Reshaping an antibody Fv against a molybdopterin synthase sulfur carrier subunit

The surface covered by this antibody combined exposed strands, a loop and a short helical stretch, with hydrophobic side chains lying among charged ones. It belongs to the sulfur carrier subunit of molybdopterin synthase from Thermoprotei. Every structure and binding outcome here was computed, and none was measured in an assay.

Target sequence: MKITILFFATLRDKFGKEKTVKLNRNSTRLIEVISKVDGLKEEIVEGGSIKKMYKILVNGINVEFLDKLDTLVRDGDEICIFPPAGGG

Starting antibody: VH: QVQLPESGPRLVKPSETLSLTCSVSGESIDDRNSYQTWIRQHPGKGLEWIGNIINPRRRQYSPSLKTRLTISIDTSKNQFYLRLNSATAADTAVYYCARGPFRILIPDGDFEVREVWGQGTTVTVSS VL: DIVMTQSPLSLPVTPGEPASISCRSSQSKLESDSNVMRDWYLQKPGQSPQLLIYLDLFRASGVPDRFSGSGSGTYFTLKISRVEAEDVGVYYCMQQSPKSHTFGQGTKVEIK

In silico complex, binder last:
């Protein structure tokens, strides 16, 4: 399967605008896709949870409304990752 | 072209169940994680979120309606549904269904999203 | 329950001038913004509502660039840089959270 990850704001400096993750499976958990991108897990995950103020969307839906890092992703899914907003 | 007509009885008696159908055309609702949402608007008032179903197994309900509310989906019919039990006059409103947000436009950091709404259907709860 | 308070509730405008609408969430603990999303909607006269701004900042498809959003903490704002006659209607803020979604009470924008 092929998953596209889009990065926004300051994350683009570290990871670029997008990354493609390819896996020999039909579906997997979000955390497994994150773990395939060097340095990404350390940037956005802490203690098995998404770091405070980061947002992760799967096909436009916030994973906090799904299964968080255990959210199933499938071929062709789009993941958007937003760092903490300024001022907060 | 995607359309979301709402349908169901326009007059409901007090204590009966308010039941509405959102029929989706122009796209499949058997897509990946997406919202199917019900919203209502009382006469002369603002918008009230009723609840949604996210890719058929996950539901979020307004706390004020939760005990009377069921939202369901039938992907084979490309429809999703609202049931509101024990209707009262306070449930008189225009009811909307909506799907989205969809599609994030990726190039050069532009973030574009779309949401599709039905035209709304008026339901009156009265003797 | 979360309450979304909009200000102002009525906004008479002159075409060509800027307009600003603010919204405040009663949710006093935003310890993790990762589970809160904030949107703006417009309901033009006689029409269904339409999404204007997603996640404080992102314009929906077809929304002119004179519309912009910003937000921090419990506060977020919609700005119209130059109001046009087609911009009349009722504007709603909305906050999404894991347990519930809540609209503000609306701001009626009209030409004076």
């Amino acid at each position: 399967m092929k998953i596209t990850i889009l990065f926004f704001a300051t994350l683009r400096d570290k990871f670029g605008k997008e990354k493609t993750v390819k896996l020999n499976r039909n579906s997997t958990r979000l955390i497994e896709v994150i773990s395939k991108v060097d340095g990404l897990k350390e940037e956005i995950v802490e203690g098995g949870s998404i770091k405070k103020m980061y947002k992760i969307l799967v096909n436009g839906i916030n994973v906090e409304f799904l299964d968080k890092l255990d959210t199933l992703v499938r071929d062709g899914d789009e993941i958007c990752i937003f760092p903490p907003a300024g001022g907060g | 072209q995607v359309q979301l007509p709402e349908s169901g009885p326009r007059l409901v008696k007090p204590s009966e169940t308010l039941s509405l159908t959102c029929s989706v055309s122009g796209e499949s609702i058997d897509d990946r994680n997406s919202y199917q949402t019900w919203i209502r608007q009382h006469p002369g008032k603002g918008l009230e979120w009723i609840g949604n179903i996210i890719n058929p197994r996950r539901r979020q309900y307004s706390p004020s309606l939760k005990t009377r509310l069921t939202i369901s989906i039938d992907t084979s019919k490309n429809q999703f549904y609202l049931r509101l039990n024990s209707a009262t006059a306070a449930d008189t409103a225009v009811y909307y269904c909506a799907r989205g947000p969809f599609r994030i436009l990726i190039p050069d950091g532009d973030f574009e999203v779309r949401e599709v709404w039905g035209q709304g259907t008026t339901v009156t709860v009265s003797s | 329950d979360i309450v979304m308070t909009q200000s102002p509730l009525s906004l008479p405008v002159t075409p060509g001038e800027p307009a600003s609408i603010s919204c405040r969430s009663s949710q006093s603990k935003l310890e993790s913004d990762s589970n809160v999303m904030r949107d703006w909607y417009l309901q033009k006269p006689g029409q269904s509502p339409q999404l204007l701004i997603y996640l404080d900042l992102f314009r929906a498809s077809g929304v002119p660039d004179r519309f912009s959003g910003s937000g921090s903490g419990t506060y977020f704002t919609l700005k119209i840089s130059r109001v046009e006659a087609e911009d009349v209607g009722v504007y709603y803020c909305m906050q999404q959270s894991p347990k519930s979604h809540t609209f503000g009470q609306g701001t009626k924008v009209e030409i004076k």

Numbering runs sequentially along each chain and follows no antibody scheme. Each design was built on the best one so far, called the reference, and compared with it.

1. With heavy-chain Asn33→Lys and light-chain Ser32→Phe, the complex was predicted to form more readily. Asn33 had rested on target Leu66, whereas the lysine lay against target Asn59. In light-chain CDR1, the phenylalanine reached target Met53, which the serine had not steadily touched. An aromatic ring suits methionine, but either mutation could have supplied the gain. Both entered the reference.

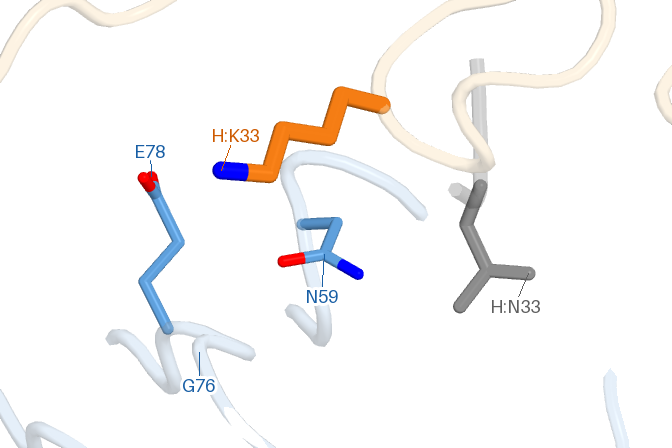
Heavy-chain Asn33→Lys near target Asn59, Gly76 and Glu78, with the old side chain in gray, the new one in orange and the target in blue. In every panel, a dashed line is a polar contact in that particular model; only those that persist from model to model count as bonds in the text.

2. The design with heavy-chain Arg58→Lys and Pro107→Arg behaved as a weaker binder in the model. The CDR2 lysine kept the salt bridge to target Asp67 and the packing on Leu66, but no longer reached Phe65. Position 107 made no steady contact either way. The lost packing may have mattered, and the pair was dropped.

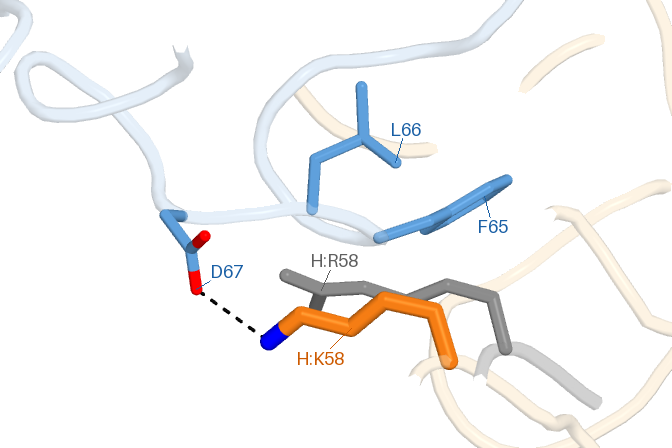
Heavy-chain Arg58→Lys beside target Phe65, Leu66 and Asp67.

3. The predicted affinity conferred by heavy-chain Arg59→Tyr and Gln60→Ile with light-chain Phe32→Val and Pro98→Gly trailed that of the reference. Heavy-chain positions 59 and 60 lost touch with target Phe65, and the valine missed target Met53. The glycine gave up proline's packing on target Glu64 and only grazed Phe65. Thinner coverage probably explained the decline.

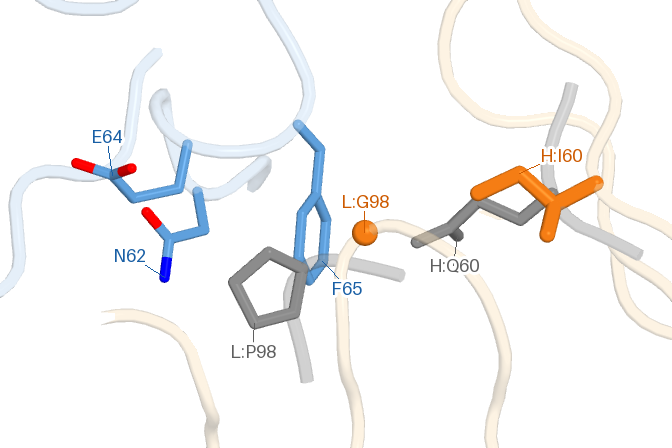
Light-chain Pro98→Gly and heavy-chain Gln60→Ile near target Asn62, Glu64 and Phe65.

4. Light-chain Glu31→Arg and Phe58→Leu strongly disfavored binding in the prediction. The arginine merely brushed target Met53. In CDR2, Phe58 had packed on target Phe8, while the leucine settled on Phe82. Losing an aromatic pairing may have hurt, as may reversing a charge near the target's lysine-rich loop.

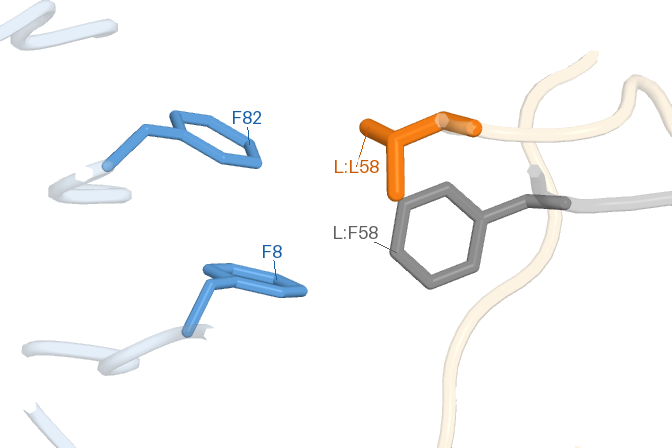
Light-chain Phe58→Leu with target Phe8 and Phe82.

5. In silico, heavy-chain Pro56→Gly and Pro107→Arg with light-chain Met37→Asp and Gln96→Lys raised affinity. Met37 had simply packed on target Lys55 and Leu57. The aspartate formed a salt bridge with Lys55, hydrogen-bonded to Asn62 and touched Phe65. Lys96, in light-chain CDR3, added packing on target Phe65, while neither heavy-chain site made steady contact. Pairing the target's lysine with an acid was a plausible, though not isolated, source of the gain. This became the reference.

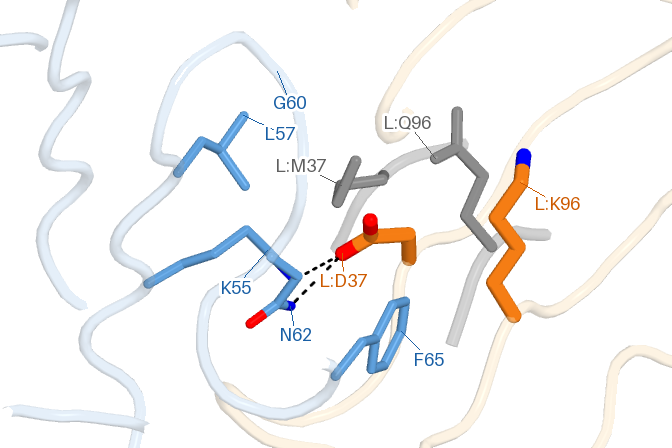
Light-chain Met37→Asp and Gln96→Lys around target Lys55, Asn62 and Phe65.

6. With heavy-chain Arg32→Asp, Ser34→Asn and Gly109→Pro plus light-chain Tyr54→Phe, the complex was expected to form far less readily. The pose shifted, and none of the new residues held a steady contact. Arg32 had packed on target Arg74 and paired with Asp77, which an aspartate would tend to repel. Gly109 had made a backbone hydrogen bond to target Arg12, and proline restricts the backbone and lacks an amide hydrogen.

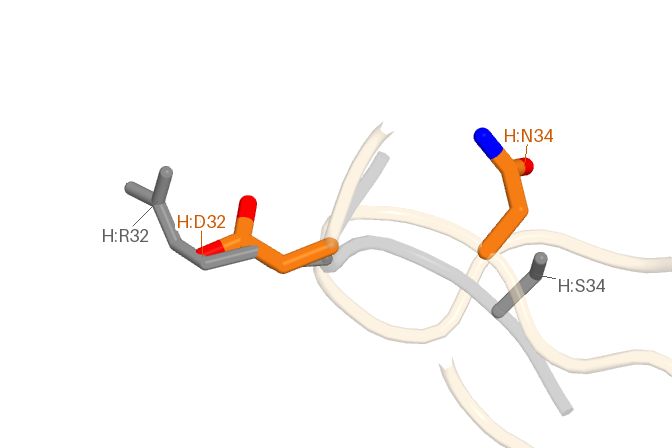
Heavy-chain Arg32→Asp and Ser34→Asn, with no target residue close enough to be drawn.

7. The design carrying heavy-chain Arg58→Gln and light-chain Asp33→Tyr, Asp37→Gln and Phe58→Ile was modelled as a much poorer binder. The neutral glutamines gave up the salt bridges to target Asp67 and Lys55, along with neighboring hydrogen bonds. The isoleucine still packed on target Phe82. The tyrosine moved from target Met53 to Lys52 and made a backbone hydrogen bond with Lys55, apparently too little to replace the charge pairs.

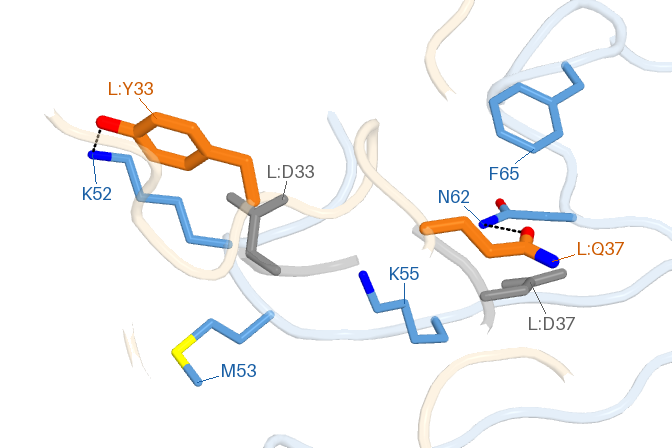
Light-chain Asp33→Tyr and Asp37→Gln near target Lys52, Met53, Lys55 and Asn62.

8. The computed affinity conferred by heavy-chain Ile54→Tyr, Asn55→Pro, Arg58→Lys and Phe111→Ala exceeded that of the reference. In CDR2, the larger tyrosine extended isoleucine's coverage of target Ile61 and Phe65 to Leu66, and the proline packed on Ile61 where asparagine had met Leu66. Lys58 retained the bridge to target Asp67, so this mutation, also in design 2, was tolerable here. The alanine surrendered contact with target Phe8. Fuller burial of the hydrophobic patch probably outweighed that loss, and all four were carried forward.

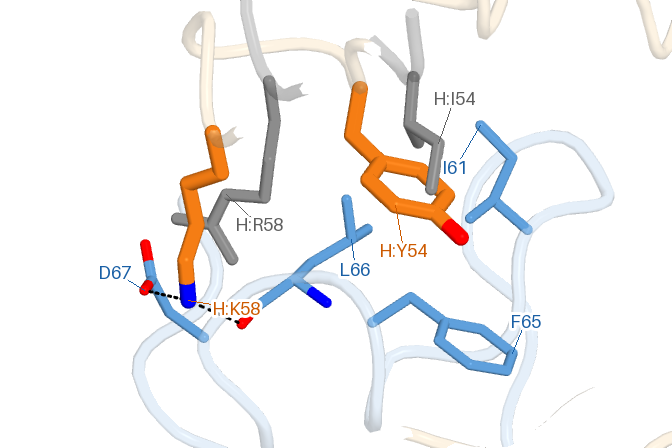
Heavy-chain Arg58→Lys and Ile54→Tyr against target Ile61, Phe65, Leu66 and Asp67.

9. Light-chain Asn35→Lys and Phe58→His were predicted to disfavor binding. The lysine packed on target Glu64 as asparagine had, without forming a salt bridge. The histidine kept target Phe82 but lost Phe8, suggesting that a smaller, more polar ring covered this pair less well.

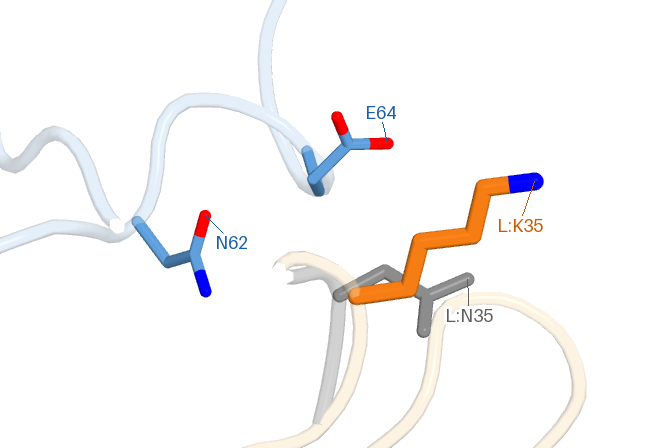
Light-chain Asn35→Lys beside target Asn62 and Glu64.

10. In silico, light-chain Ser34→Gln, Tyr54→His, Lys96→Met and Ser97→Trp lowered affinity. The glutamine traded a backbone hydrogen bond with target Asn62 for packing on Met53. The shorter histidine lost the framework tyrosine's hydrogen bond to the backbone of target Gly60. Methionine preserved packing on target Phe65, which tryptophan hardly reached. The missing hydrogen bonds were a likely cost.

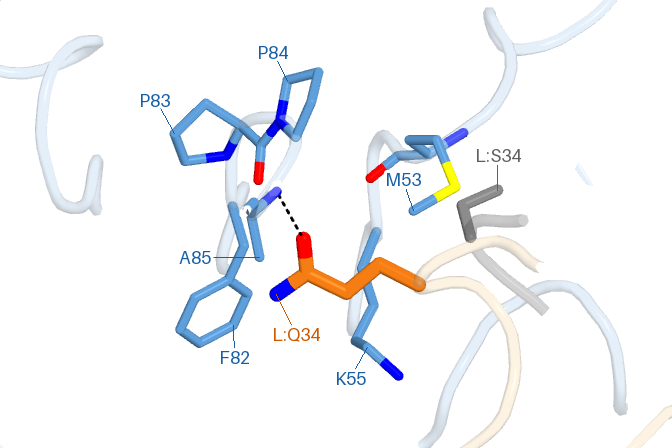
Light-chain Ser34→Gln near target Met53, Lys55 and Phe82.

11. With heavy-chain Lys33→Ala, Tyr54→Ala and Pro55→Leu plus light-chain Phe58→Ile, the complex was predicted to form much less readily. No reliable pose emerged, so new contacts could not be assigned. The alanines removed side chains that had covered target Asn59, Ile61, Phe65 and Leu66, presumably undermining the heavy chain's hold.

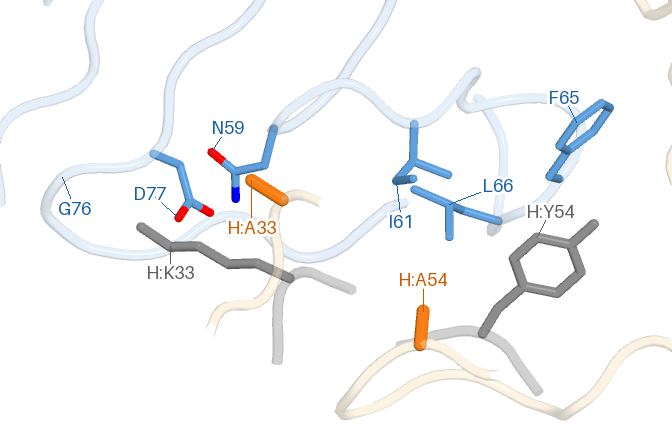
Heavy-chain Lys33→Ala and Tyr54→Ala with target Asn59, Ile61, Phe65 and Leu66.

12. The design with heavy-chain Ser34→His and Pro101→Phe and light-chain Ser34→Trp and Asp37→Tyr behaved as a compromised binder in the model. The histidine, like serine, only grazed target Ile61, and the phenylalanine lost proline's packing on Gly60 and Ile61. The tryptophan reached target Met53, but the tyrosine forfeited the Lys55 salt bridge. The pose moved, perhaps to accommodate the added bulk.

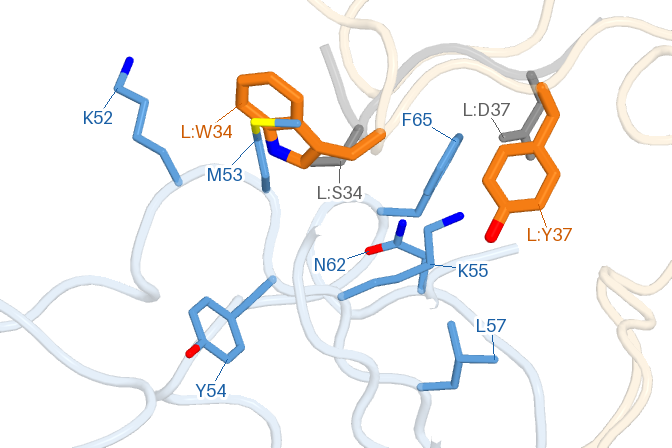
Light-chain Ser34→Trp and Asp37→Tyr among target Met53, Lys55, Asn62 and Phe65.

13. The expected affinity conferred by heavy-chain Arg32→Trp and Lys33→Tyr with light-chain Asp37→Trp and Leu55→Gln fell far below that of the reference. The heavy-chain rings kept contact with target Arg74 and Asn59. Trp37 packed on target Lys55 and Asn62 without aspartate's polar bonds, while the glutamine exchanged packing on target Leu57 for a hydrogen bond to the Gly60 backbone. Bulk seemed a poor substitute for charge pairing.

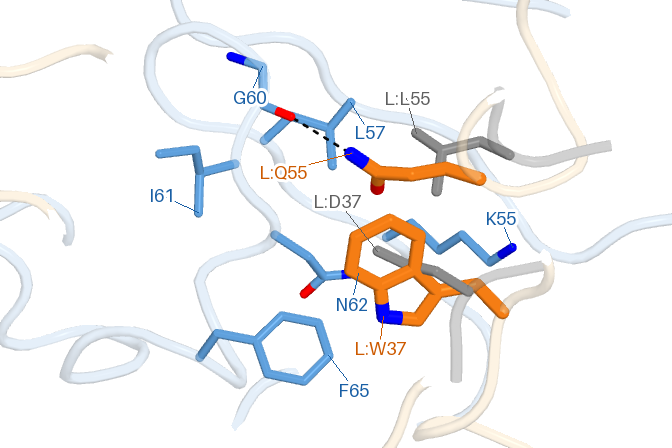
Light-chain Asp37→Trp and Leu55→Gln near target Lys55, Leu57, Gly60 and Asn62.

14. Heavy-chain Leu105→Asn and Ile106→Leu with light-chain Ser34→Ala and Asp37→Asn disfavored binding in the calculation. In heavy-chain CDR3, Asn105 skimmed target Glu78, and Leu106 kept Phe8 while swapping Leu6 for Cys80. The alanine touched target Met53 but lost the backbone bond to Asn62. Asn37, shaped much like aspartate, still hydrogen-bonded to target Asn62 but lost the Lys55 salt bridge, again pointing to the charge.

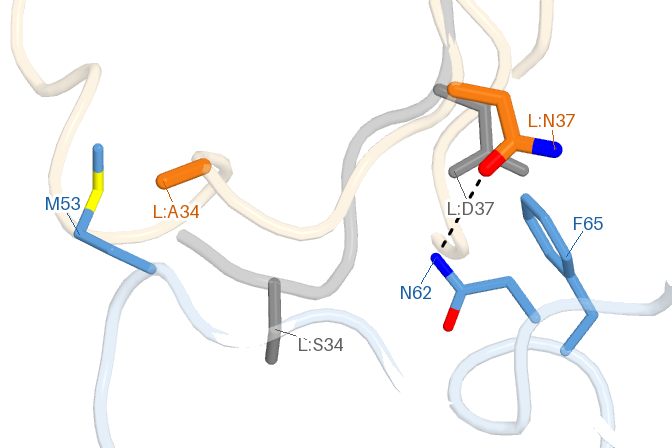
Light-chain Ser34→Ala and Asp37→Asn near target Met53, Asn62 and Phe65.

15. In silico, heavy-chain Arg32→Leu and Ile104→Leu with light-chain Ser34→Thr and Leu55→Ile left affinity essentially unchanged. Leu32 still packed on target Arg74, without the like-charge pairing, while Leu104 loosened the contact with target Gly60. The threonine's hydrogen bond went to the backbone of target Met53 instead of Asn62, and the isoleucine kept Leu57 and added Lys55. Small gains and losses may have cancelled, and the reference stood.

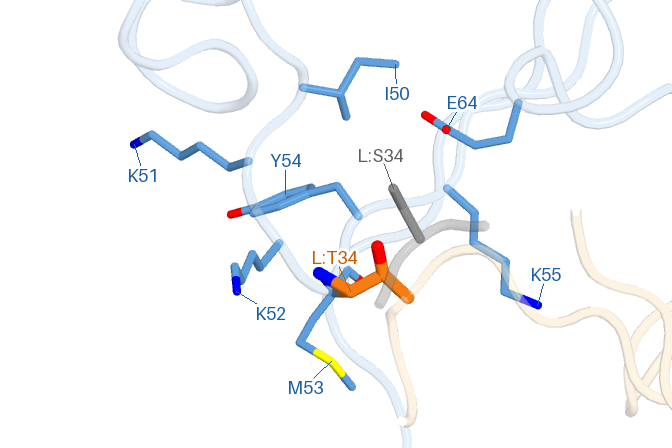
Light-chain Ser34→Thr beside target Met53, Tyr54 and Lys55.

The best design was design 8, which included the mutations of designs 1 and 5. It had a confidently modelled interface and was predicted to bind far better than the starting antibody.

Final antibody: VH: QVQLPESGPRLVKPSETLSLTCSVSGESIDDRKSYQTWIRQHPGKGLEWIGNIYPGRKRQYSPSLKTRLTISIDTSKNQFYLRLNSATAADTAVYYCARGPFRILIRDGDAEVREVWGQGTTVTVSS VL: DIVMTQSPLSLPVTPGEPASISCRSSQSKLEFDSNVDRDWYLQKPGQSPQLLIYLDLFRASGVPDRFSGSGSGTYFTLKISRVEAEDVGVYYCMQKSPKSHTFGQGTKVEIK

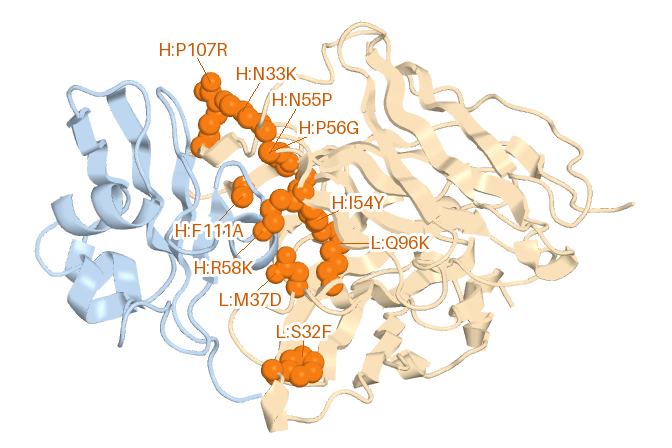
The final complex, with the target in pale blue, the antibody in pale orange and side chains differing from the start as orange spheres.

Since mutations always came in groups, individual preferences remain inferences. The predictions favored covering target Ile61, Phe65 and Leu66 with tyrosine and proline at heavy-chain 54 and 55, and meeting target Phe8 and Phe82 with phenylalanine at light-chain 58. They favored aspartate at light-chain 37 for target Lys55 and Asn62, lysine or arginine at heavy-chain 58 for target Asp67, and tyrosine at light-chain 54 for the target's Gly60 backbone. They argued against neutralizing either salt bridge, shrinking those aromatic side chains, or crowding light-chain 34 and 37 with large rings.